Mutating a nanobody against a Thermosipho initiation factor 2 subunit family protein

The surface this nanobody covers combines helices, loops and strands, including the last strand of the target chain, and mixes aromatic side chains with polar ones. The target is an initiation factor 2 subunit family protein from Thermosipho, possibly one domain of it. All structures and outcomes here are model predictions; none comes from an experiment.

Target sequence: MERLKIINDFVNLVKEGSIEVANWILDKFESIDYDTTKILIKDFIFLKPDMSVIRWIEKKLNENLSIAQIKKELNNSLNETLENATKFFNFEASVVTISNSQTLFEFFKKINHKLNIYIPESRPGGEGFTLFEKLSNLHHNIKLINDMEIHKFVQISDYAISSADGILENGDIVNKIGTKLLAITATYYNKPFFVIADKTKYFGQIPKDSIFEIVPKSLITAIIT

Starting nanobody: QVQLQESGGGLVQAGGSLRLSCAASGNTRGIAIMGWYRQAPGKERELVASIKLGGSTDYADSVKGRFTISRDNAKNTVYLQMNSLKPEDTAVYYCAAETVSGPLSRVEVGGNFDYWGQGTQVTVSS

Co-folded model of the target and the binder:
Amino acid sequence: MERLKIINDFVNLVKEGSIEVANWILDKFESIDYDTTKILIKDFIFLKPDMSVIRWIEKKLNENLSIAQIKKELNNSLNETLENATKFFNFEASVVTISNSQTLFEFFKKINHKLNIYIPESRPGGEGFTLFEKLSNLHHNIKLINDMEIHKFVQISDYAISSADGILENGDIVNKIGTKLLAITATYYNKPFFVIADKTKYFGQIPKDSIFEIVPKSLITAIIT
Amino acid sequence: QVQLQESGGGLVQAGGSLRLSCAASGNTRGIAIMGWYRQAPGKERELVASIKLGGSTDYADSVKGRFTISRDNAKNTVYLQMNSLKPEDTAVYYCAAETVSGPLSRVEVGGNFDYWGQGTQVTVSS
């Protein structure tokens, strides 16, 4: 009964990004028998196979790390990546981003210089609305745009940026649908396309769910990790 | 690879103005910083001005208020507007670019420029 409720709640995490899903998993695992967590993580991987951080959690459970240690490692990995990214992007800019990513939210929160941030709606899922709401209390100029307007706002922006749900060995990334359109558009207008992704994302595989896609490394200017 | 081509140098009288241009070609998407250096005879090469991807600028003290760096991203071109020129500004002016690519952990500000132009002579007569 409790396992079925946890699985049902997990399936309903449809607008959340990989790091939000990972934290949700680890929070649930704090109150669950450790051997049961090793069973549940396999169910979670089956249900969301394209969020590579979930495979990273399984690896840590198989190494017999405690839930507290796994949470600490996840937080340290994210913070290291955010420090690197905020040092690199320490200037005023106009930017097009995409999806609802905890990594992107924390990045924009840490940027002291004022940004113009354009966020596509990301229909049908609407992840852009969620990121827009999260950013609305920050000091940046935030604009929600239609998905079909991406080309217009990339043209007037300095760069495009996304996170990743997975990184493949060949340097390609896996992310939510629409990310490749952003990357193609940035390439056409000769604008850089950056990816912010911590080391827990290096468990990427060919996507199985149609809401995820591959963005070829040839479209990616750099991955900040 | 990035290629940089300077233009706009020449001879000008003190108090005059020149506008230098630097057109970048090749794999330009990764250019994070562009800038101008100058080298006078018998002197070390010095940074004159730089501009980062987002438009923030840095200037040598000797040119502040007289020189303005700007960037036209559509043309992959950086400009140096030089006003109130002095004989001390006489030098070969070099365009430079610093690029980023692949996995990054850090990019140092005031960094090591990867690509350099051939240079353009600016001569300011009294």

Numbering is sequential along each chain, not by an antibody scheme. At the start, CDR1 residues T28 and R29 hydrogen-bond to target N190 and T187 respectively, CDR2 meets the region around target F91, and CDR3 reaches target F88 and the strand around I223. Each step mutates the parent, meaning the best design so far.

1. With L53F, G102P and V107I, the variant is predicted to bind less strongly than the parent. The model cannot place it reliably, so its contacts are unknown. In the parent, L53 lies against target F91, Y159, P192 and F194, V107 meets target F88, and G102 makes a backbone hydrogen bond with target I223. Proline lacks an amide hydrogen and could disrupt that pairing, but any of the mutations may be responsible. The parent stays.

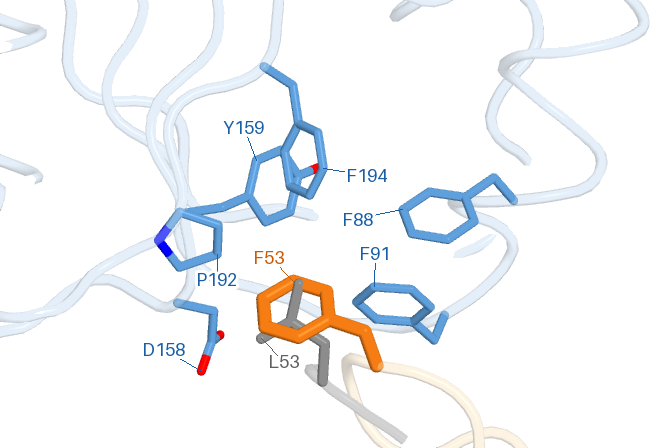
L53F near target F91, Y159, P192 and F194, with the old side chain gray, the new one orange and target residues blue. Here and below, any dashes link polar atoms that lie close in one sampled model; the description keeps to bonds found in a majority of the models.

2. The sequence containing R106N is predicted to bind much more tightly. In CDR3, R106 hydrogen-bonds to target N84 but brings its positive charge near that of target K87. N106 is neutral and still reaches N84, through a backbone hydrogen bond. Relief of repulsion probably explains the gain, which comes even though binder V100 loses target F194. This variant becomes the parent.

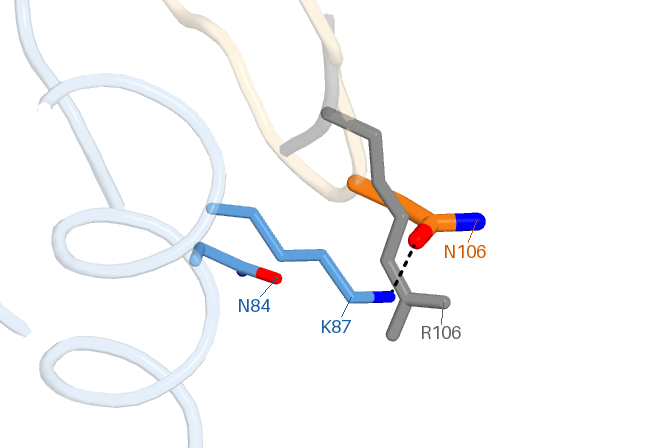
R106N beside target N84 and K87.

3. By the model's reckoning, L53I, S56M and V100M together make a far weaker binder. Of the leucine's partners, I53 keeps only target F91. M56 rests on target F91 and H113, while M100 extends beyond target F88 to F89, F194 and I224. The methionines add contact, yet the design fares worse, and the contacts do not single out a cause. None of these mutations is kept.

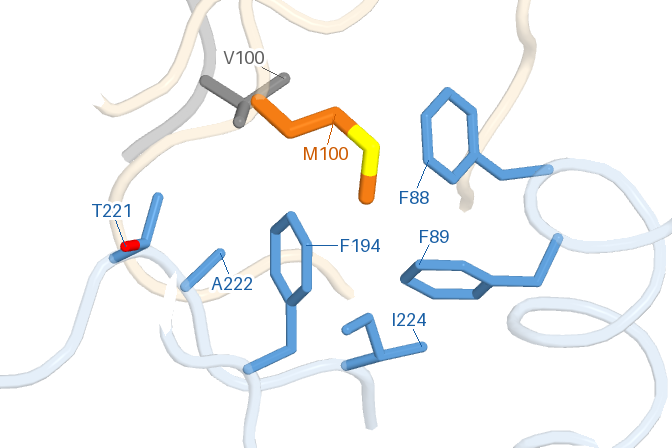
V100M among target F88, F89, F194 and I224.

4. Against the parent, the S101G and L104I variant ranks far lower for predicted binding, and its position on the target is uncertain. S101 only grazes target T221 and A222. L104 does more: its side chain meets target F88, A222 and I224, and its backbone pairs with target I223 and T225. Branching near the backbone may spoil that fit, or glycine may loosen CDR3. Both are dropped.

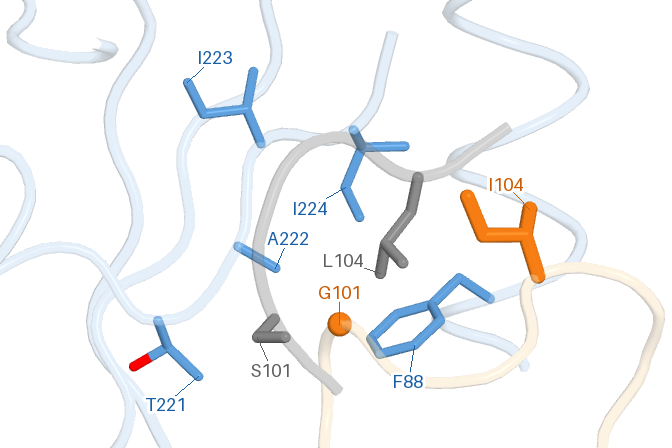
L104I and S101G laid onto the parent's pose, near target F88, T221, A222, I223 and I224.

5. The V109E variant is predicted to bind much less strongly than the parent, and no dependable bound structure emerges. V109, in CDR3, sits against target F88. Glutamate would put a charge beside that aromatic ring, where giving up its surrounding water is likely to be costly. Valine stays.

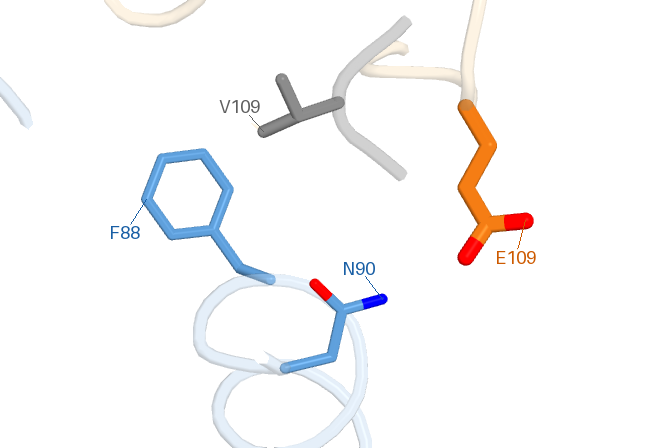
V109E laid onto the parent's pose, beside target F88 and N90.

6. The sequence containing G102S and P103K is modelled as binding far more loosely. S102 loses the backbone hydrogen bond with target I223, and K103 only brushes target T225, where proline also lightly touched Y202 and I223. CDR1 suffers too: T28 loses its bond to target N190, and R29 its bond to the backbone of target L219. This suggests that a change in CDR3 can shift the whole nanobody. The parent is unchanged.

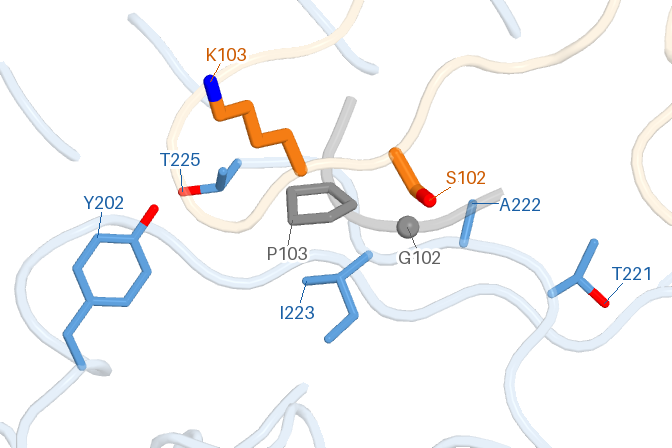
G102S and P103K near target Y202, I223 and T225.

7. The model rates the L104N variant a much weaker binder. Asparagine is close to leucine in size but polar, and it keeps only a faint touch on target I223. The packing against target F88, A222 and I224 disappears, as do the backbone bonds with I223 and T225 and the bond from binder N106 to target N84. Since this mutation stands alone, it is good evidence that leucine's hydrophobic fit holds the neighboring backbone in place. L104 remains.

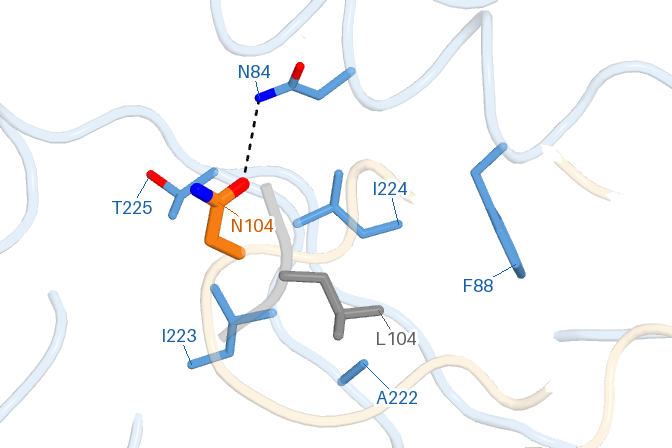
L104N near target F88, A222, I223, I224 and T225.

8. T28L with G102M falls far below the parent in predicted binding, without a trustworthy placement. Leucine lacks the hydroxyl that T28 can offer target N190. Methionine adds bulk where G102 draws close enough to target I223 for the backbones to pair. Either could be damaging, and neither is carried forward.

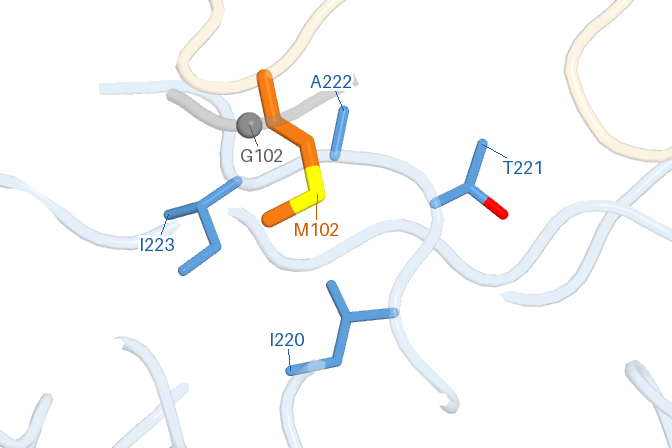
G102M beside target I220, T221, A222 and I223.

9. With G54M, G102L and P103V, predicted binding is much weaker than the parent's. The model settles on no clear complex. G54, in CDR2, skims target F91, E92 and D158, and may have little room for a side chain. G102 again loses its small size at the target strand, and P103 its rigid ring. The effects cannot be separated, and the parent stays.

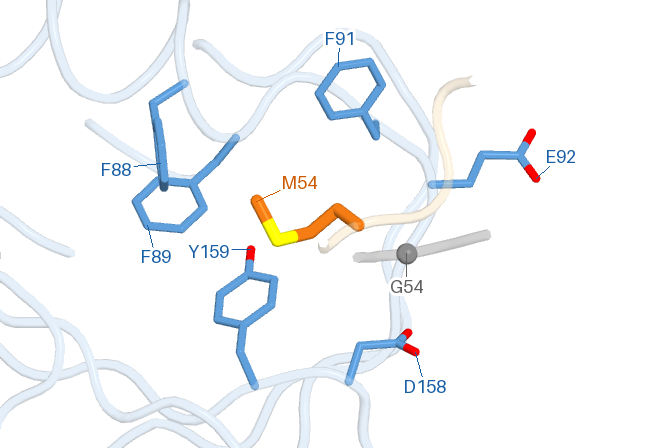
G54M near target F91, E92, D158 and Y159.

10. The sequence containing G30D is expected to bind far more loosely, and how it would sit is unresolved. G30 makes only glancing contact with target T221, which does not explain so large an effect. CDR1 may need glycine's backbone freedom to position R29, or there may be no room for a side chain. Glycine is retained.

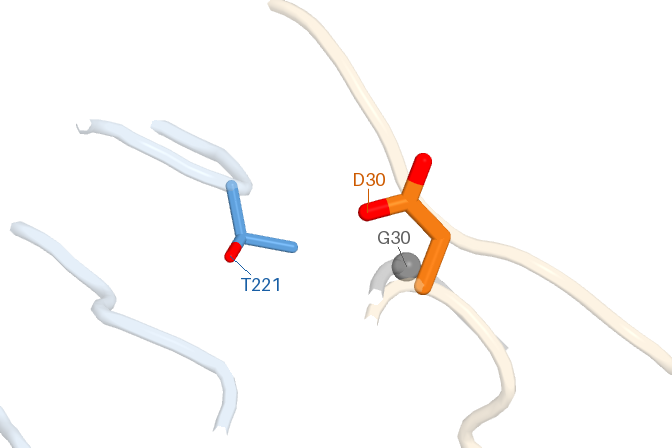
G30D beside target T221.

11. By the model's estimate, R29A, V100S and V109A give a far weaker binder, with no reliable bound arrangement. R29 hydrogen-bonds to target T187 and to the backbone of K191 and L219, and alanine can replace none of this. Both valines lie against target F88, and their replacements offer less hydrophobic surface. The losses may add up, though their shares are unknown. All are discarded.

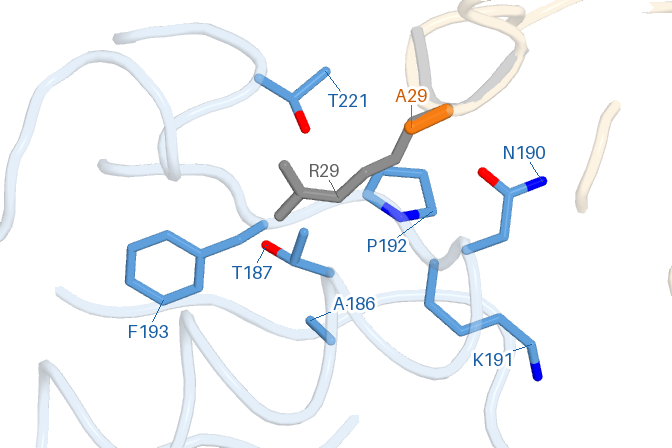
R29A laid onto the parent's pose, near target T187, N190 and K191.

12. Compared with the parent, the L53T and P103I variant ranks higher for predicted binding. T53 gives up the leucine's hydrophobic contacts and just grazes target F91. I103, however, fits against target I223 and T225, which proline hardly reached. CDR3 also resettles: S105 and V107 engage target N84, while N106 lets go of it and V109 leaves target F88. Better packing along the strand plausibly outweighs the CDR2 loss, although neither mutation is tried alone. Both enter the parent.

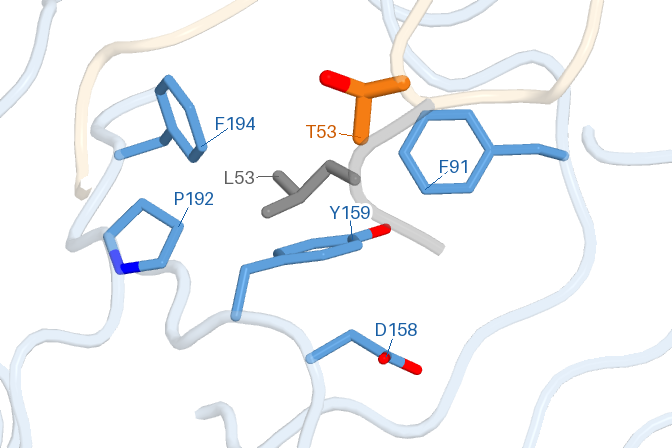
L53T near target F91, Y159, P192 and F194.

13. The S101T and E108K variant is computed to bind much less strongly than this new parent. T101 brushes target T221 and A222 just as serine does, and position 108 has no lasting target contact as either residue. Elsewhere, I103 loses target T225 and V107 loses target F88, while A32 gains F88. The mutated residues' own contacts do not explain the drop; a change in CDR3 shape might. The variant is set aside.

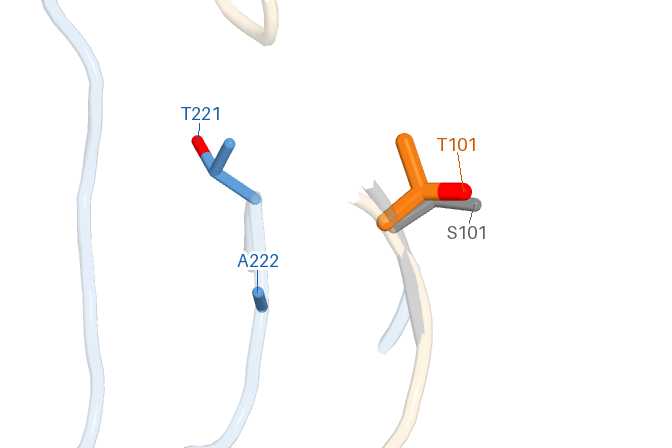
S101T beside target T221 and A222.

14. The sequence containing G30S, S56G and L104A binds far more loosely in the prediction. S30 loses the light touch on target T221, and G56 gains a backbone hydrogen bond with target F88. A104 still pairs with target I223, but loses the bond with T225 and the packing against A222 and I224. This agrees with step 7, although position 30 was also sensitive in step 10, so the blame may be shared. The parent stays.

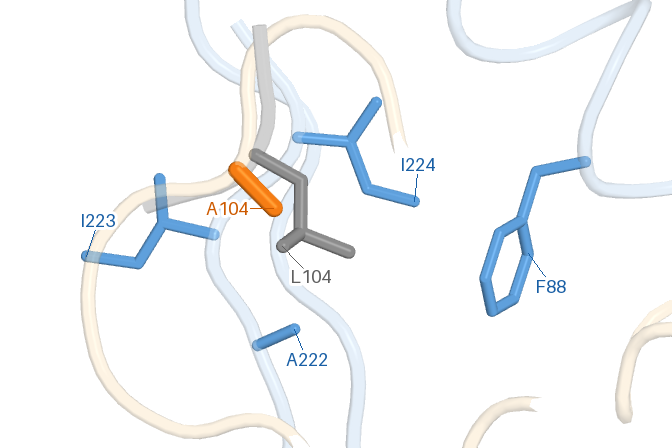
L104A near target F88, A222, I223 and I224.

15. By the model's reckoning, A32M, T53L and E108K make a far stronger binder. Where A32 has no persistent contact, M32 reaches from CDR1 to target F88, F91 and F194. The restored L53 meets target F91, D158, Y159 and P192. K108 lies along target K87, presumably through its hydrocarbon stem. G102 adds a backbone bond with target T221, while I103 loses its packing on the strand. Filling the aromatic patch is a likely source of the gain, but no mutation is isolated, and E108K also appeared in the loss at step 13. All are kept.

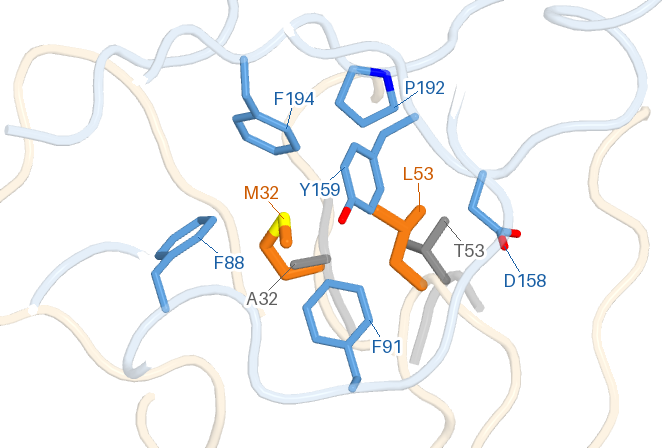
T53L and A32M, with the old binder laid onto the new pose, among target F88, F91, Y159, P192 and F194.

The design from step 15 is the best overall. It differs from the start by A32M, P103I, R106N and E108K, and its predicted binding is far stronger, with a confidently modelled interface.

Final nanobody: QVQLQESGGGLVQAGGSLRLSCAASGNTRGIMIMGWYRQAPGKERELVASIKLGGSTDYADSVKGRFTISRDNAKNTVYLQMNSLKPEDTAVYYCAAETVSGILSNVKVGGNFDYWGQGTQVTVSS

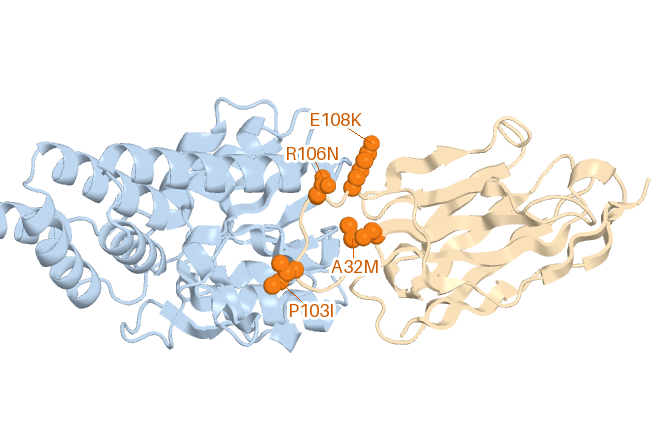
The whole final complex, with the target pale blue, the nanobody pale orange and side chains that differ from the start as orange spheres.

For this target, the predictions favor hydrophobic cover over the aromatic patch of F88, F91 and F194, supplied by binder M32, L53, V100, V107 and V109. Along the target strand from T221 to T225, they favor backbone pairing through binder G102 and L104, with the leucine nestled against target A222 and I224. Every variant replacing G102 fares worse, though always alongside other mutations. Around target T187 and N190, the favored designs keep hydrogen bonds from binder T28, R29 and framework N76. Near target N84 and K87, a neutral polar residue suits binder position 106, and the final N106 hydrogen-bonds to both.

The predictions argue against arginine at binder position 106, glutamate at 109, aspartate at 30 and a polar replacement for L104. Added contact is not enough to improve a design: the favored ones extend hydrophobic packing while preserving both the CDR1 hydrogen bonds and the CDR3 backbone pairing.